# Nanobody design against the toxin RelE

The target is the bacterial addiction module toxin RelE.

Target sequence: MTLPKKEDYIFYQGEKFQVEFYFTKTGKMPAKEYLEKESLDVQVKLAALVKYIADYGRLYDITKFRKVDSRDNIFEFKPVNHRFFSFFYKGRKIIITNAYMKKSQKVSKGDLEKARNMKKAYADRIKGGIYYEKN

Starting nanobody, numbered sequentially along the chain: ELQLVESGGGLVQAGGSLTVSCAASGRTSDIIAYGWSRQAPGKERELVAVILLPSIFNYADTVKGRFTISRDNAKNTLYLQMNSLKPEDTAMYYCAATGGDVGTQGYWGQGTQVTVSG

A model of the two together, with the target as the first chain:
Amino acid sequence: MTLPKKEDYIFYQGEKFQVEFYFTKTGKMPAKEYLEKESLDVQVKLAALVKYIADYGRLYDITKFRKVDSRDNIFEFKPVNHRFFSFFYKGRKIIITNAYMKKSQKVSKGDLEKARNMKKAYADRIKGGIYYEKN
Amino acid sequence: ELQLVESGGGLVQAGGSLTVSCAASGRTSDIIAYGWSRQAPGKERELVAVILLPSIFNYADTVKGRFTISRDNAKNTLYLQMNSLKPEDTAMYYCAATGGDVGTQGYWGQGTQVTVSG
């Protein structure tokens, strides 16, 4: 069994949302792996943003969290100079897909496309009943 | 509101193992990180290990591969398993916790002494 357990993919269970790391068919979690390689400062700042949104349901400061893609409703958390893409999903969930370090004022098109693909994969695997571990 | 009480320190021979514990009581819902720091006589306090929410772990380079941080959510207890202990690991070990709210103060325990004889 290679799929992650709840303690591995749940980042934070808040009052309004559960925030999770997306995991691939082989159990890899691109955003979590990225975060684990970063400094503690980046990790704490992301966790604080995640906790705030998950507990209160919103964060109005677009320098910290904003929608970046209206076509597929992709959002980004913005700790320091890092960007963590995410999407909202039914069942009061926020799924964090992947991350990159900002090099310019433009959103990374390649990383955004990866986020779109992960959202689609998540949705397809949910419909197929093969994303979460069965109990 | 949050109280942290360390235990499990003591005297151990070099190369040995020891687990220290930190019981958390009170309000834990606001906490995003738990950790262990240590302070040897005449030195600054240094971060040893951190667990950020249940799934992200950090270790000081000096303890990687030898120390393991873990948390039992049901018991609200934080652990530090210390293996292959060296005299340089001798220190007062402090449990700590921090919340995610802006301006949130950190919480600290009183510490537990670990002494490694060699």

All structures and outcomes here are computed predictions, with no binding measurements behind them.

## Candidate 1

The binder has leucine in place of Thr104, a CDR3 residue with no consistent target contact. The mutation is predicted to be harmless but brings no gain, so it is not kept. Leucine also fails to engage the target, which probably explains the tie.

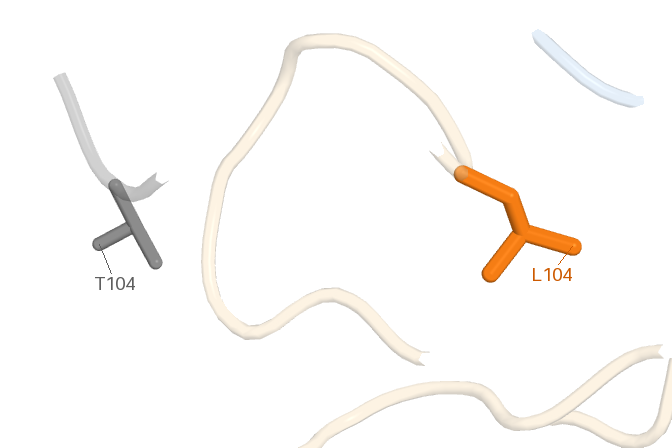
Leucine (orange) in place of Thr104 (gray, overlaid on the new pose), with no target residue (blue in other close-ups) near enough to draw. Dashes in these pictures mark polar contacts in a single prediction; the description keeps to bonds found in a majority of the models.

## Candidate 2

CDR1 takes valine in place of Ile32, which rests against target Lys51. Predicted binding is stronger, and this becomes the parent sequence.

Valine keeps that contact and adds target Ala47 and Ala48, while binder Leu52 and Pro54 now meet target Phe11. The shorter side chain may let the binder settle closer to this helix.

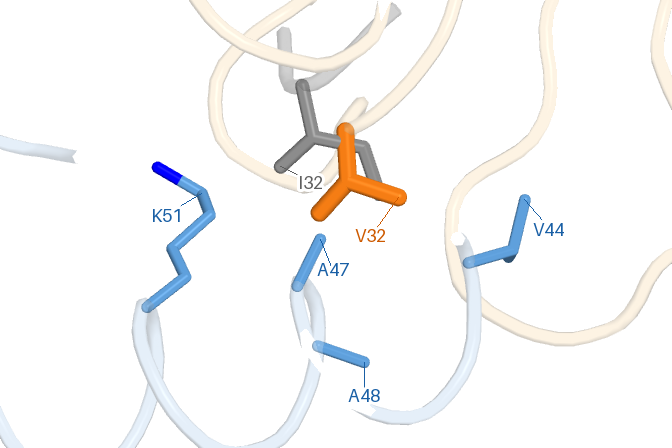
Valine in place of Ile32, beside target Val44, Ala47, Ala48 and Lys51.

## Candidate 3

This candidate has isoleucine in place of Val32, glutamine in place of Asn58, glycine in place of Asp101 and proline in place of Val102. In the parent sequence, Val32 touches target Ala47, Ala48 and Lys51, and Asn58 hydrogen-bonds to target Gln43. Asp101 grazes target Val44, and Val102 lies against target Leu40, Asp41 and Val44.

The set is far inferior by the score and is dropped. The binder cannot be placed reliably, so contacts cannot explain the loss.

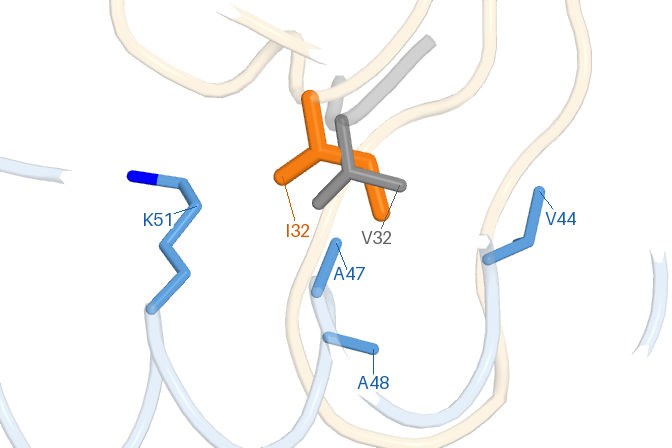
Isoleucine in place of Val32, with target Val44, Ala47, Ala48 and Lys51.

## Candidate 4

CDR2 carries valine in place of Leu52, which touches target Phe11, Gln43, Val44 and Ala47. The mutation is expected to enhance affinity and is carried forward.

Valine retains only target Gln43 and Val44, while binder Ile56 gains contact with Gln43. A smaller residue here may leave its neighbours room to fit.

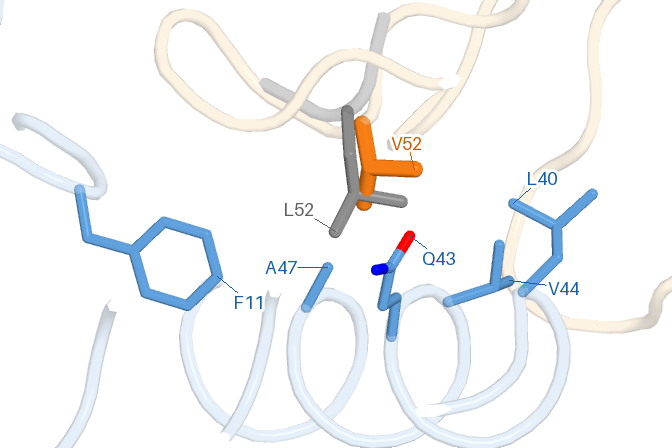
Valine in place of Leu52, near target Phe11, Gln43, Val44 and Ala47.

## Candidate 5

The mutations are methionine in place of Tyr34, glutamine in place of Pro54 and leucine in place of Thr104. Of the old residues, only Pro54 consistently touches the target, at Phe11. Predicted binding is much stronger, and all three enter the parent sequence.

Gln54 makes a backbone-to-backbone hydrogen bond with target Phe11, lies against Phe11 and Tyr12, and bonds to the backbone of Gln13 on the same strand. Binder Leu53 also reaches target Val50, while Met34 and Leu104 make no lasting contact. Proline lacks a backbone NH, so replacing it plausibly allows pairing with the strand, although this mutation is not tested alone.

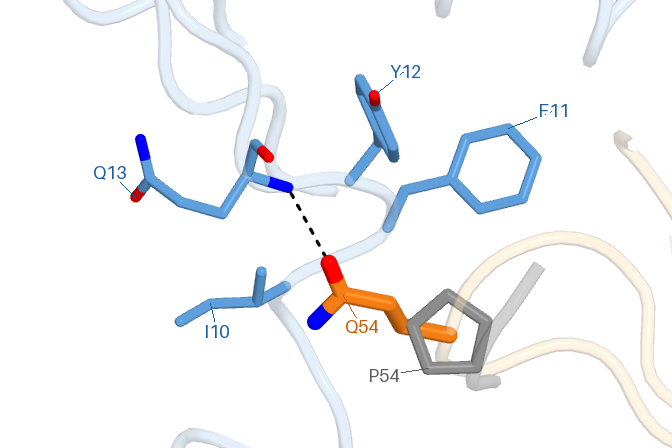
Glutamine in place of Pro54, along target Ile10 to Gln13.

## Candidate 6

CDR3 has glycine in place of Asp101, which now has no stable target contact. Predicted binding is essentially unchanged, and the parent sequence stays. Glycine only brushes target Asp41 and Val44, apparently too lightly to matter.

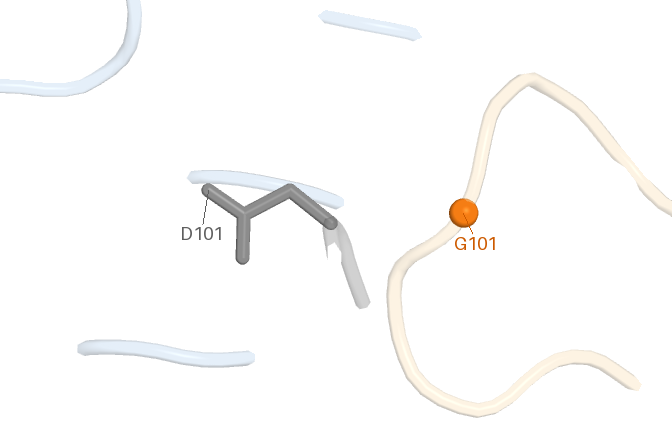
Glycine in place of Asp101, with the old binder overlaid on the new pose and no target residue near enough to draw.

## Candidate 7

The binder takes leucine in place of Gln54, asparagine in place of Ser55 and alanine in place of Gly100. Gln54 engages target Phe11 to Gln13, Ser55 hydrogen-bonds to target Lys32 and the Ile10 backbone, and Gly100 grazes target Val44 and Ala48. The combination is about level by the score and is not adopted.

Leu54 keeps the backbone pairing and adds target Ile10 but loses the Gln13 bond. Asn55 bonds to the backbones of target Glu7, Asp8 and Ile10, and Ala100 rests on target Ala48. Gains and losses may cancel, or each may be small.

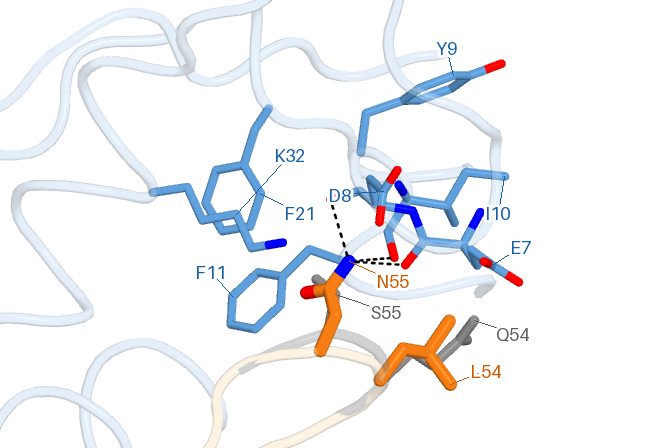
Asparagine in place of Ser55 and leucine in place of Gln54, near target Glu7 to Phe11 and Lys32.

## Candidate 8

This set has leucine in place of Gln54, isoleucine in place of Asn58, alanine in place of Gly100 and glycine in place of Asp101. Gln54 pairs with the target strand and Asn58 bonds to target Gln43, while the other two have little or no contact. The set is predicted to be harmful and is discarded.

Ile58 touches target Gln43 without a hydrogen bond, binder Ile56 loses that residue, and Leu54 lacks the bond to target Gln13. The other mutations appear tolerated in candidates 6 and 7, so Ile58 is the likeliest cause, though it is not isolated.

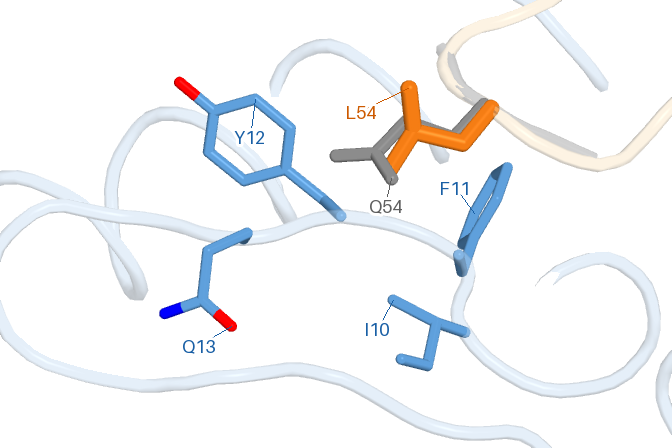
Leucine in place of Gln54, along target Ile10 to Gln13.

## Candidate 9

The binder carries glutamine in place of Asp30, tyrosine in place of Val52, methionine in place of Leu53 and leucine in place of Gln54. Asp30 grazes target Lys51, Val52 touches target Gln43, Leu53 sits among target Phe11, Tyr12, Ala47 and Val50, and Gln54 pairs with the strand.

Predicted binding is much weaker, and the parent sequence stands. No dependable arrangement emerges. Crowding by Tyr52 would fit the preference for valine over leucine there, but this is conjecture.

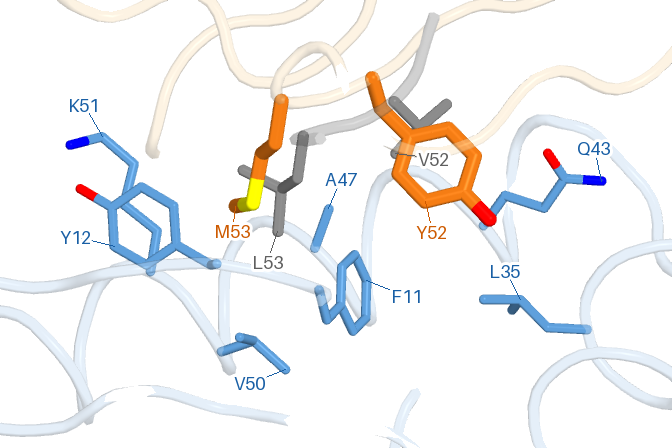
Methionine in place of Leu53 and tyrosine in place of Val52, near target Phe11, Tyr12, Gln43 and Ala47.

## Candidate 10

CDR2 has tyrosine in place of Ile56, which nestles among target Phe11, Phe21, Lys32, Leu35 and Gln43. This is expected to reduce affinity sharply and is not kept.

Tyrosine hydrogen-bonds to target Gln43 and the backbones of Leu35 and Glu36, but loses Phe21. Binder Gln54 also stops packing against target Phe11. The ring probably fits this largely hydrophobic pocket too poorly for the new bonds to compensate.

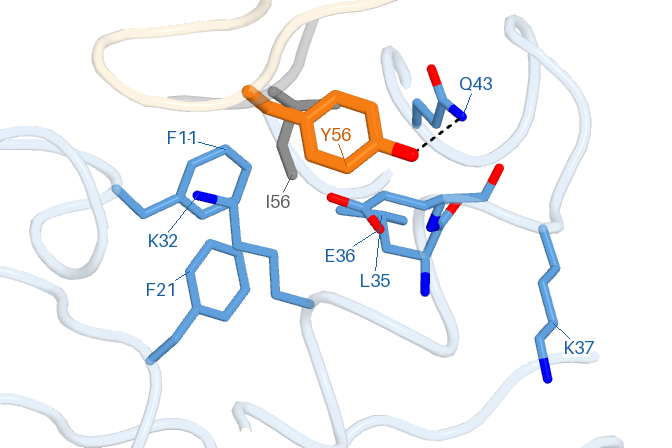
Tyrosine in place of Ile56, among target Phe11, Phe21, Lys32, Leu35, Glu36 and Gln43.

## Candidate 11

The binder has threonine in place of Ile56, in the same target pocket around Phe21 and Leu35. It is inferior by the score, so isoleucine stays. Threonine retains only target Leu35, and seems too small and polar to fill the site.

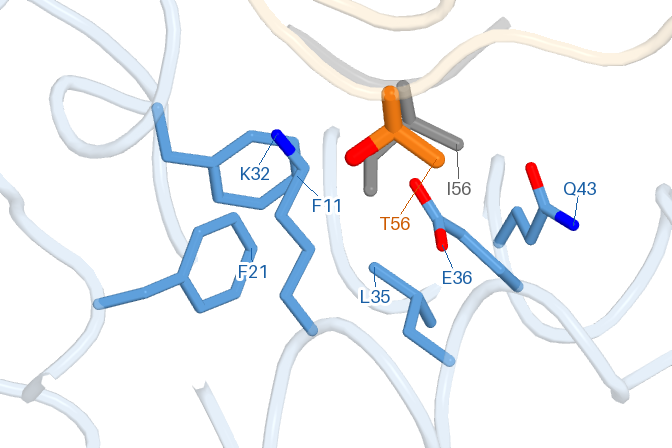
Threonine in place of Ile56, among target Phe11, Phe21, Lys32, Leu35 and Gln43.

## Candidate 12

The mutations are tyrosine in place of Phe57, isoleucine in place of Thr98, alanine in place of Gly100 and isoleucine in place of Gly106. Thr98 rests on target Val44, Gly100 grazes target Val44 and Ala48, and the others lack consistent contact. The set is predicted to be helpful and joins the parent sequence.

Ile98 and Ala100 only brush the target, and Tyr57 and Ile106 do not engage it. However, binder Leu104 now lies against target Val44 and Lys45. The benefit may come indirectly from a reshaped CDR3, and no single mutation can be credited.

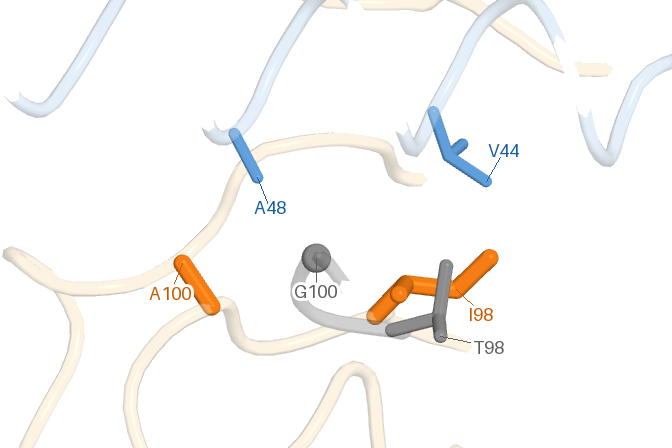
Isoleucine in place of Thr98 and alanine in place of Gly100, beside target Val44 and Ala48.

## Candidate 13

This candidate has tryptophan in place of Asp30, isoleucine in place of Val50, methionine in place of Gln54 and glutamate in place of Ile56. The old residues meet, respectively, target Lys51 (lightly), Leu40, the Phe11 strand and the Phe21 pocket. Predicted binding is weaker, and none is retained.

Trp30 only skims the target, Ile50 keeps target Leu40, and Met54 keeps the backbone pairing without the bond to target Gln13. Glu56 forms a salt bridge with target Lys32 but lies near the negatively charged target Glu36. Repulsion and the cost of burying a charge may outweigh the bridge, though the other mutations could contribute.

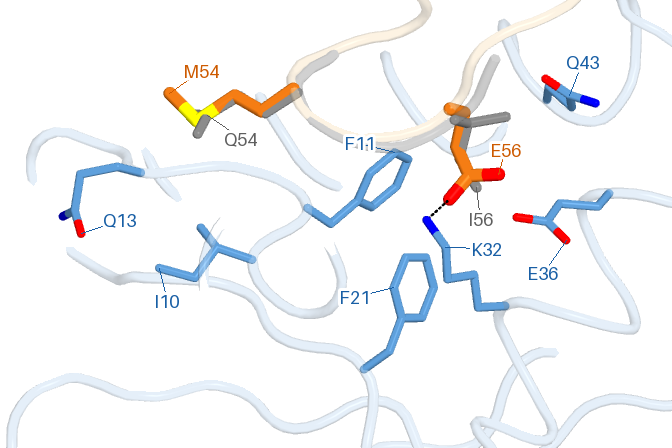
Glutamate in place of Ile56 and methionine in place of Gln54, near target Phe11, Gln13, Phe21, Lys32 and Glu36.

## Candidate 14

The binder takes lysine in place of Val32, aspartate in place of both Ser55 and Asn58, and valine in place of Ile98. Val32 touches target Ala47 and Lys51, Ser55 bonds to target Ile10 and Lys32, Asn58 bonds to target Gln43, and Ile98 grazes target Val44.

Predicted to be very harmful, the set is dropped. The modelled complex is too uncertain to supply contacts. Like charges may be involved, with the new lysine near target Lys51 and Asp55 near target Glu7 and Asp8.

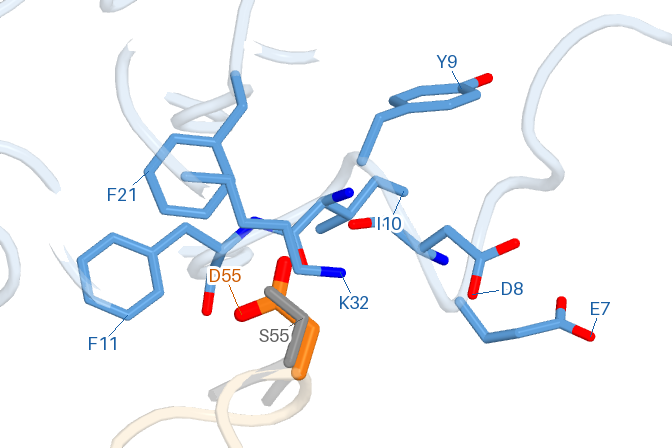
Aspartate in place of Ser55, overlaid on the earlier design's pose near target Glu7, Asp8, Ile10 and Lys32.

## Candidate 15

The mutations are threonine in place of Val32, methionine in place of Leu53 and histidine in place of Gln54. Val32 touches target Ala47 and Lys51, Leu53 spans target Phe11, Tyr12, Ala47 and Val50, and Gln54 pairs with the strand. Together they are expected to reduce affinity and are not kept.

Thr32 loses target Lys51, Met53 loses target Val50, and His54 touches target Gln13 without bonding to it. These small losses may add up.

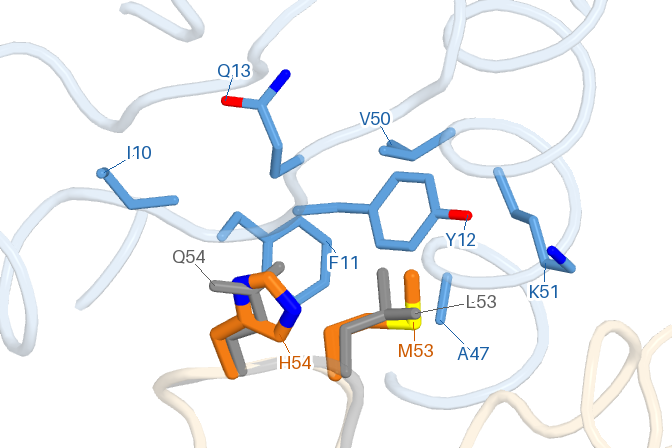
Histidine in place of Gln54 and methionine in place of Leu53, near target Phe11 to Gln13, Ala47 and Val50.

## Final design and target preferences

Candidate 12 is the best overall, far superior to the start by the score, with a confidently predicted interface. Its new residues are Val32, Met34, Val52, Gln54, Tyr57, Ile98, Ala100, Leu104 and Ile106.

Final sequence: ELQLVESGGGLVQAGGSLTVSCAASGRTSDIVAMGWSRQAPGKERELVAVIVLQSIYNYADTVKGRFTISRDNAKNTLYLQMNSLKPEDTAMYYCAAIGADVGLQIYWGQGTQVTVSG

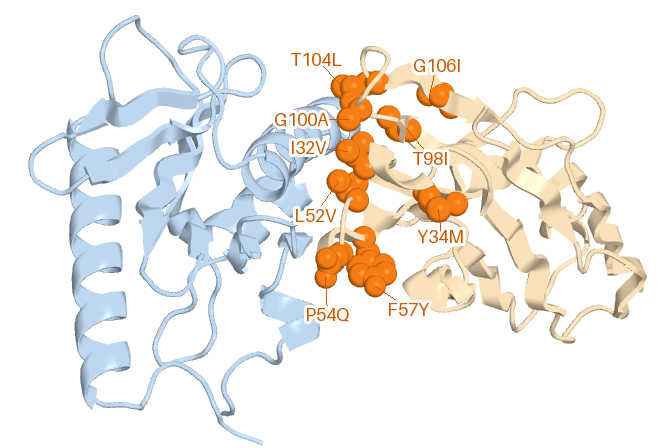
The final complex, with the target pale blue, the binder pale orange and side chains that differ from the start as orange spheres.

The predictions favor an interface carried by CDR2. Binder Ile56 fills the pocket at target Phe11, Phe21 and Leu35, and binder Leu53 bridges strand and helix, both with medium-sized aliphatic side chains. Position 54 appears to need a backbone able to pair with target Phe11, as glutamine provides. Small, neutral, polar Ser55 and Asn58 supply flanking hydrogen bonds.

Along the target helix, the predictions favor compact valines at binder positions 32 and 52, with hydrophobic support from binder Val50 and Leu104. They disfavor tyrosine or threonine at 56. Less certainly, because the evidence comes from combined mutations, they argue against proline at 54, bulk at 52, replacing Asn58, and charges at 32, 55 or 56.